# Side-chain preferences of a minibinder against a Paenibacillus pini hydrolase

The starting design is a 67-residue minibinder that lays a four-stranded sheet against a largely helical surface of a hydrolase from Paenibacillus pini. All complexes described here are computer models, and the binding outcomes are predicted from them rather than measured.

Target sequence: METELIRTKVDVIFKEMLQAATPRPGVEQYLKSATAMNLKIGLASSSFYEWIEPYLIKFDLRHYFDAICTADVVSEVKPNPELYLLCAEKLGVDPADAIAFEDSINGSKAAFAAGMPCVIVPNEMTKHYTFLEYSLMIPSMTDMALADVITSISR

Starting binder sequence: MEIYLYRETDDYYHLFAHKDVEGLDLYAIAKFNKKTKELTVLKSSTNFSDIVGYDGFDGEPEKYPRI

The sheet covers the target's first helix, with binder F32 against target L5 and I6, and binder A17, L26 and A28 around target F14. Binder E22, in the loop between strands 2 and 3, reaches target L43, S45 and I52. Binder H18 and Y27 rest on the loop carrying target M125, while binder D20 and D25 lie near target D103. Each round makes substitutions in the parent sequence, the best design up to that point, and is judged against it.

## Round 1

Y27->E and A28->R, both in strand 3, are expected to reduce affinity greatly. In the parent sequence these residues lie against target M125 and F14, respectively. The variant cannot be placed reliably, so its contacts are unknown, but charged side chains plausibly suit these nonpolar partners poorly. Neither is kept.

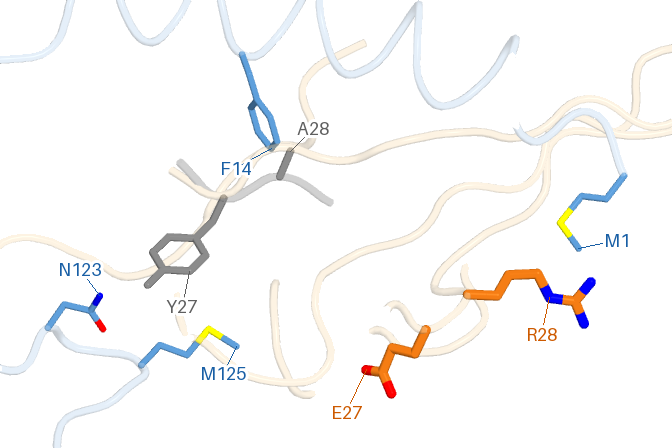
Y27->E and A28->R laid onto the parent's pose near target F14 and M125, with old side chains in gray, new ones in orange and target residues in blue. Each close-up shows one of several predicted models, with close polar atoms joined by dashes; the text follows the consensus of the predictions, so the two can differ.

## Round 2

E22->M with D25->E brings a predicted gain. Binder M22 gives up the glutamate's hydrogen bond to target S45, but extends its packing from target L43 and I52 to Y55, L56 and F65. Binder E25, like the aspartate, hydrogen-bonds to target N123 and stays near D103. A flexible nonpolar chain in a hydrophobic pocket is the likelier explanation, although the pair is not separated. Both carry forward.

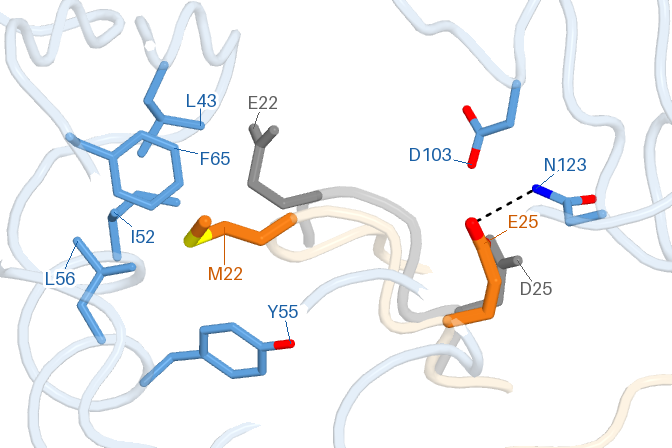
E22->M and D25->E with target L43, I52, Y55, L56, F65, D103 and N123.

## Round 3

On its own, L24->I is expected to enhance affinity. This strand 3 residue keeps its contact with target Y55 and trades target A21 for L18 and P23, while binder L26 also picks up target L18. Isoleucine's branching near the backbone may suit both the strand and this surface. It joins the parent sequence.

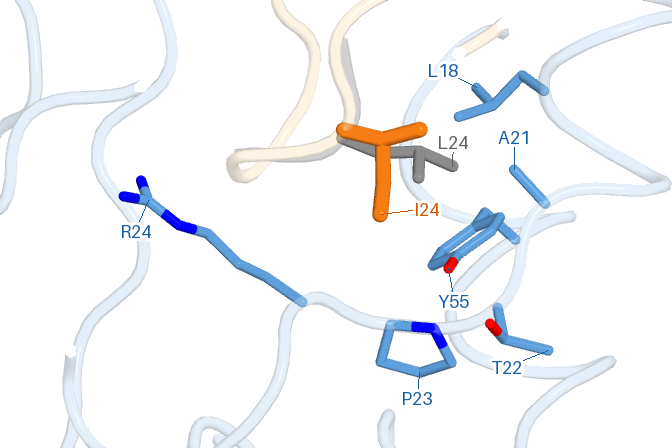
L24->I with target L18, A21, P23 and Y55.

## Round 4

H18->W and Y27->W leave predicted affinity essentially unchanged. Binder W18, in strand 2, lies on target M125 as histidine does, and W27 shifts from target M125 to E124. Binder E25 exchanges its hydrogen bond to target N123 for one to the E124 backbone. The larger rings seem to rearrange contacts without net benefit, and the parent sequence stands.

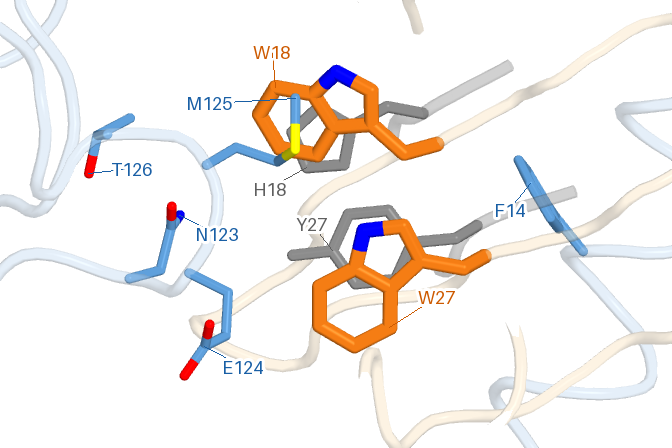
H18->W and Y27->W beside target N123, E124 and M125.

## Round 5

Together, D20->S, F32->I and E62->V yield a predicted gain. Serine removes a negative charge from strand 2 beside target D103, which may relieve repulsion. Binder I32 retains target I6 but loses the ring's contacts with target E2 and L5. Loop position 62, previously without a stable partner, now grazes target Y129. Their separate contributions are unknown, and all three are adopted.

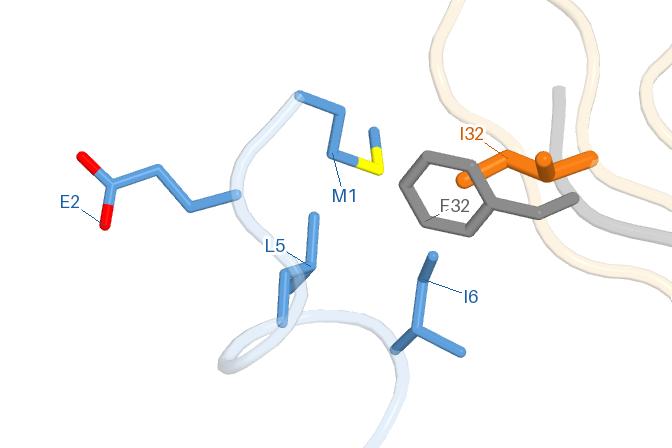
F32->I with target E2, L5 and I6.

## Round 6

A large predicted loss follows Y27->W and I67->T. Binder W27 still rests on target M125, while T67 loses the isoleucine's light touch on target T3 and I6. Since W27 is tolerated alongside W18 in round 4, suspicion falls on the more polar C-terminal residue, but these small contact changes do not explain so large an effect. Both are discarded.

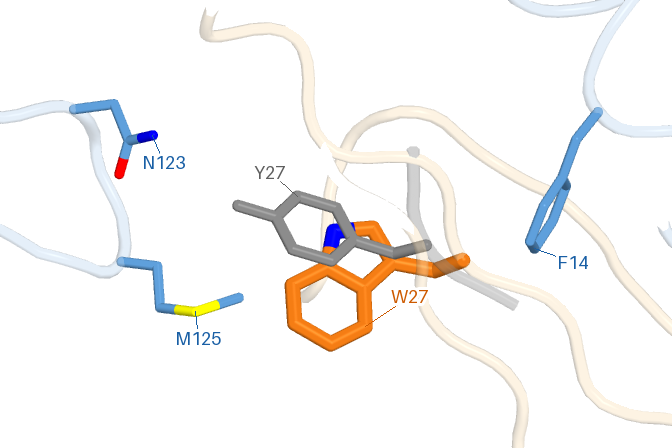
Y27->W near target F14, N123 and M125.

## Round 7

H18->Y, combined with the reversion I32->F, is expected to enhance affinity greatly. Binder Y18 keeps the packing on target M125 and adds a hydrogen bond to target N123, which binder E25 relinquishes. Binder F32 again spans target E2, L5 and I6. Elsewhere, binder K19 forms a salt bridge with target D11, and binder S20 hydrogen-bonds to target D103. Either ring may contribute, and both enter the parent sequence.

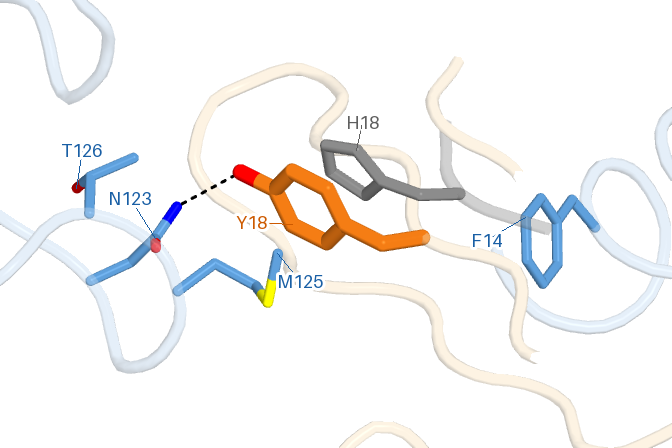
H18->Y with target N123, M125 and T126.

## Round 8

V21->M and K37->E produce a large predicted loss. Binder M21 reaches past the valine's partners, target L18 and W51, to I52 and Y55, where it may crowd binder M22. In strand 4, E37 replaces a salt bridge to target E2 with two neighbouring negative charges. The bridge from binder K19 to target D11 also disappears. Crowding or repulsion could be responsible, and the variant is set aside.

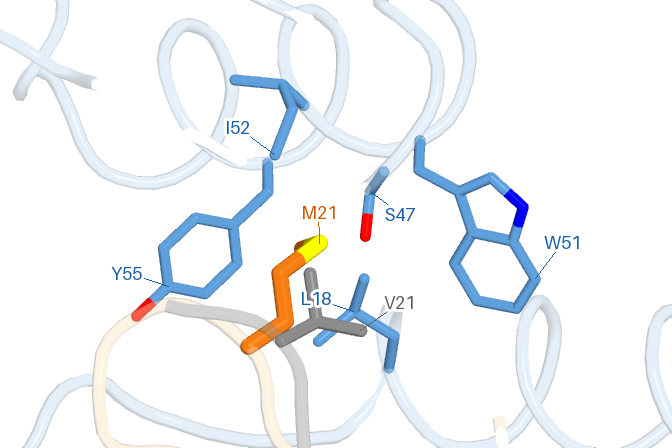
V21->M among target L18, W51, I52 and Y55.

## Round 9

The pair G23->D and E25->Y is expected to reduce affinity sharply. Where the loop glycine makes little contact, D23 hydrogen-bonds to target Y55 and the R24 backbone. Binder Y25 trades a bond to the target E124 backbone for one to D103. However, binder Y18, K19 and S20 all lose their polar links, suggesting that the new bonds come at the expense of strand 2. Neither substitution is retained.

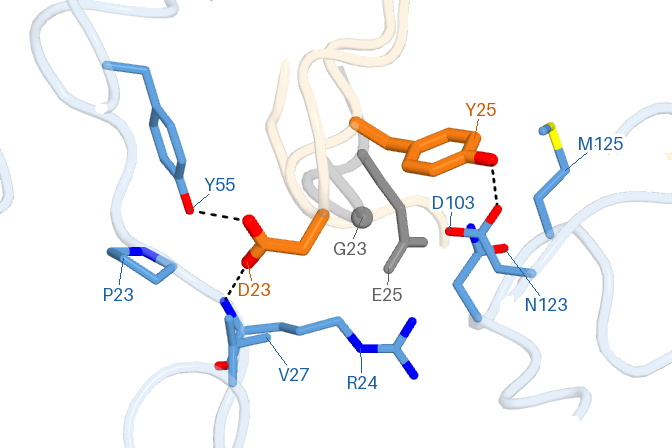
G23->D and E25->Y with target P23, R24, Y55, D103, N123 and M125.

## Round 10

K37->L makes no appreciable difference to predicted affinity. The lysine's salt bridge to target E2 gives way to nonpolar contact with target L5. The bridge therefore appears replaceable, and its absence alone is unlikely to explain round 8. The parent sequence keeps lysine.

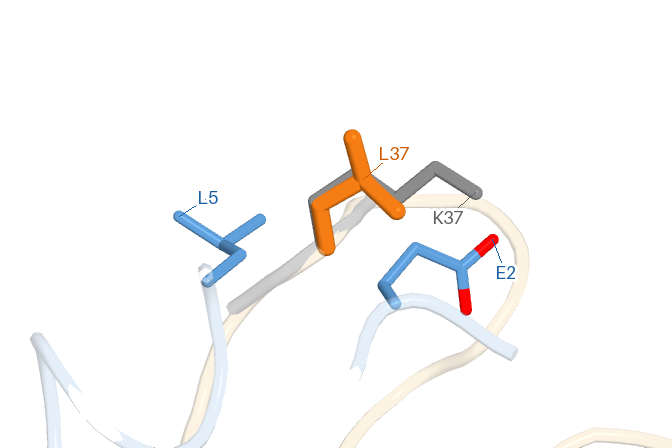
K37->L beside target E2 and L5.

## Round 11

With E2->W, S20->G and F48->Y, the predicted loss is large. Binder position 2, in strand 1, only brushes the target before and after, and Y48 lies against target E124 as phenylalanine does. Glycine removes the hydrogen bond from binder S20 to target D103 and may loosen strand 2, whose K19 loses its salt bridge. That is a plausible but unisolated cause, and all three are dropped.

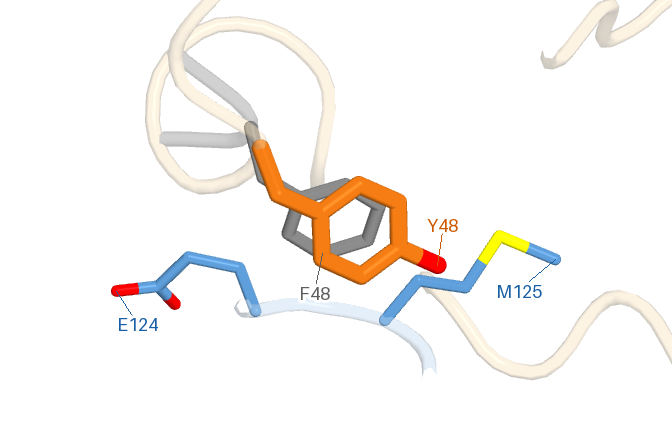
F48->Y next to target E124 and M125.

## Round 12

L26->W and Y27->W are expected to reduce affinity substantially. Binder W26 adds target A21, Y55 and a hydrogen bond to the M17 backbone to the leucine's contacts with F14, M17 and L18. Binder W27 touches target E124 as well as M125. Meanwhile, binder L15, S20 and V21 lose contacts with target I6, D103 and L18, respectively, as though the added bulk displaces strand 2. The parent sequence is unchanged.

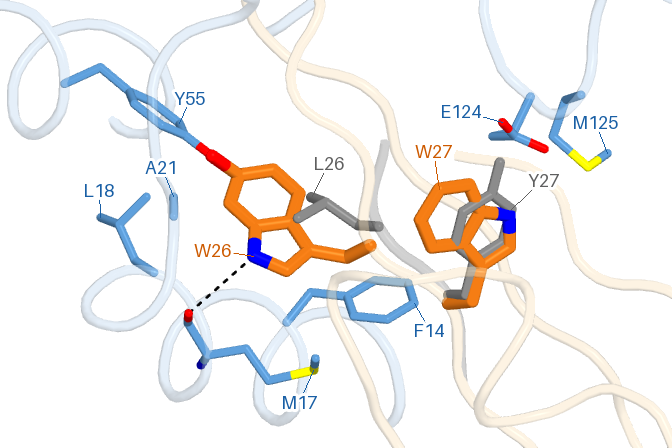
L26->W and Y27->W with target F14, M17, L18, A21, Y55, E124 and M125.

## Round 13

The single substitution M22->Q causes a large predicted loss. Glutamine keeps target L43 and I52 and hydrogen-bonds to S45, but gives up L18, Y55 and L56. The salt bridge from binder K19 is also lost. Because the two side chains are similar in length, the result suggests that this pocket values nonpolar packing above a hydrogen bond. Methionine stays.

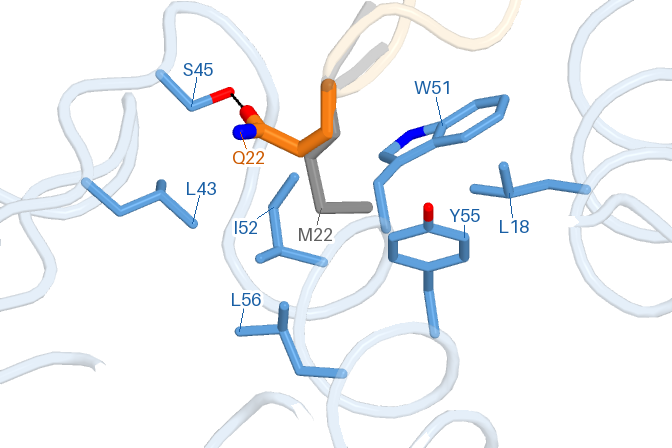
M22->Q among target L18, L43, S45, I52, Y55 and L56.

## Round 14

Predicted affinity holds roughly steady with V41->A and I67->V. Binder A41, in strand 4, still touches target I13. Binder V67 preserves the contact with target M1 and the backbone hydrogen bond to target R7, and adds target T3. Smaller nonpolar residues appear adequate at both sites, but neither is carried forward.

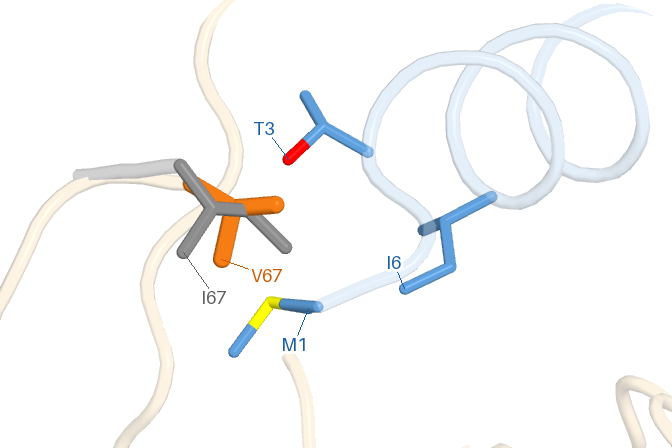
I67->V near target M1, T3 and I6.

## Round 15

K19->L, M22->E and I24->L together give a large predicted loss. Binder L19 keeps target F14 and W51 but cannot form the salt bridge to D11. Binder E22 bonds to target S45 and abandons L18, Y55 and L56, while L24 adds target A21. Rounds 3 and 13 make positions 24 and 22 likely contributors, leaving the cost of L19 uncertain. None is adopted.

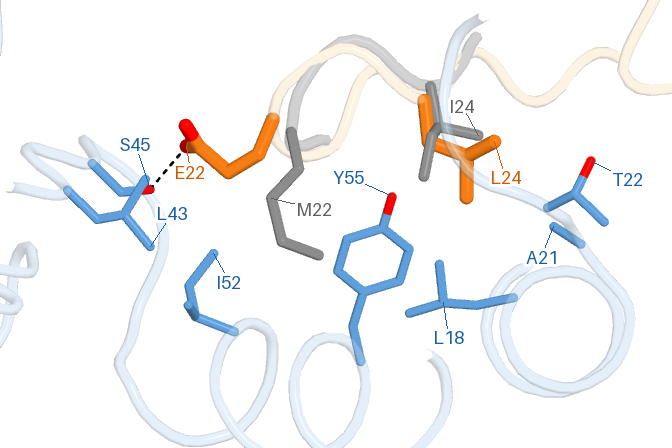
M22->E and I24->L with target L18, A21, L43, S45, I52 and Y55.

## Round 16

M1->S with S44->Y is expected to reduce affinity. Binder S1 retains the backbone hydrogen bond to target R7 and gains a bond to D11, but loses methionine's packing along target R7, V10, D11 and F14. In strand 4, Y44 contacts target I13 as well as M17. Lost N-terminal packing may be the cost, as may the broken bridge from binder K19 to target D11. The parent sequence is retained.

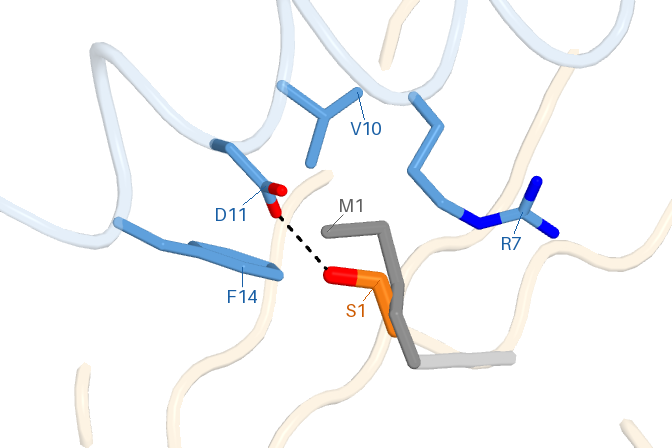
M1->S with target R7, V10, D11 and F14.

## Round 17

L26->W paired with Y27->F leads to a large predicted loss. Binder W26 again extends to target A21 and bonds to the M17 backbone, and F27 adds target E124 to M125. The same strand 2 contacts vanish as in round 12. This recurrence implicates the shared W26, although it is never tested alone. Both are rejected.

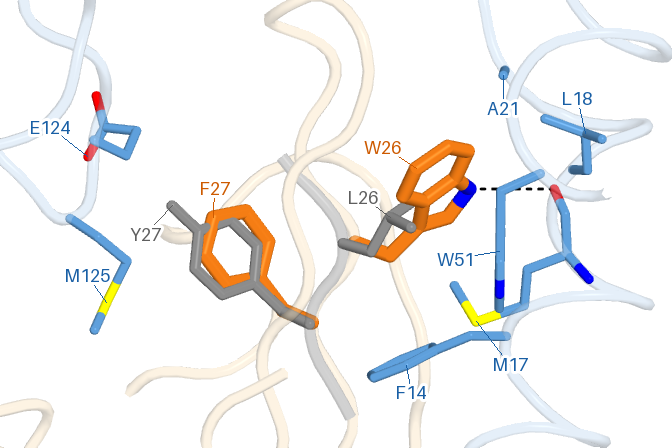
L26->W and Y27->F with target F14, M17, L18, A21, E124 and M125.

## The resulting design and the target's preferences

The best design is that of round 7, which carries H18->Y, D20->S, E22->M, L24->I, D25->E and E62->V. Its interface is modelled with confidence, and its predicted affinity is far above that of the starting design.

Final binder sequence: MEIYLYRETDDYYHLFAYKSVMGIELYAIAKFNKKTKELTVLKSSTNFSDIVGYDGFDGEPVKYPRI

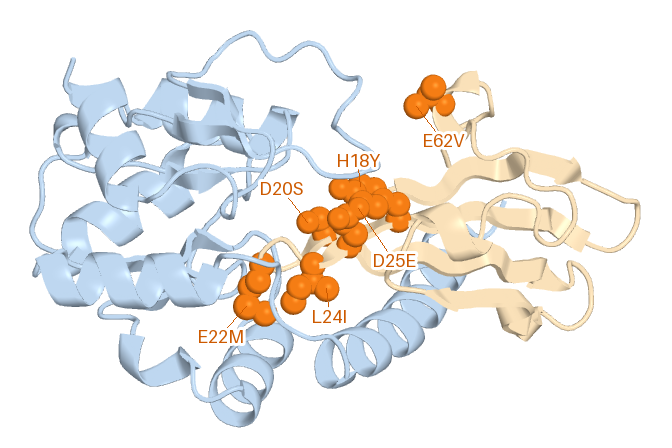
The final complex, with the target in pale blue, the binder in pale orange and side chains that differ from the start as orange spheres.

The predictions favor a closely fitted nonpolar centre. The clearest evidence, from single substitutions, supports methionine at binder position 22, in the pocket of target L18, L43, I52, Y55 and L56, and isoleucine over leucine at position 24. Combined substitutions suggest keeping binder V21, L26 and A28 modest in size and nonpolar, with M1 and F32 covering the target's first helix.

Around this centre, the favored design places tyrosines at binder positions 18 and 27 against target M125, with Y18 also bonding to target N123. It sets a small, neutral hydrogen-bonding residue at position 20 beside target D103, and a lysine at 19 opposite target D11. Binder positions 37, 41 and 67 appear more forgiving, accepting leucine, alanine and valine, respectively.

The predictions argue against a polar residue at binder position 22. Less conclusively, they disfavor tryptophan at 26, charges at 27 and 28, and acidic residues facing target D103 or E2. Added contacts repeatedly accompany a predicted loss when the existing interactions of strand 2 give way.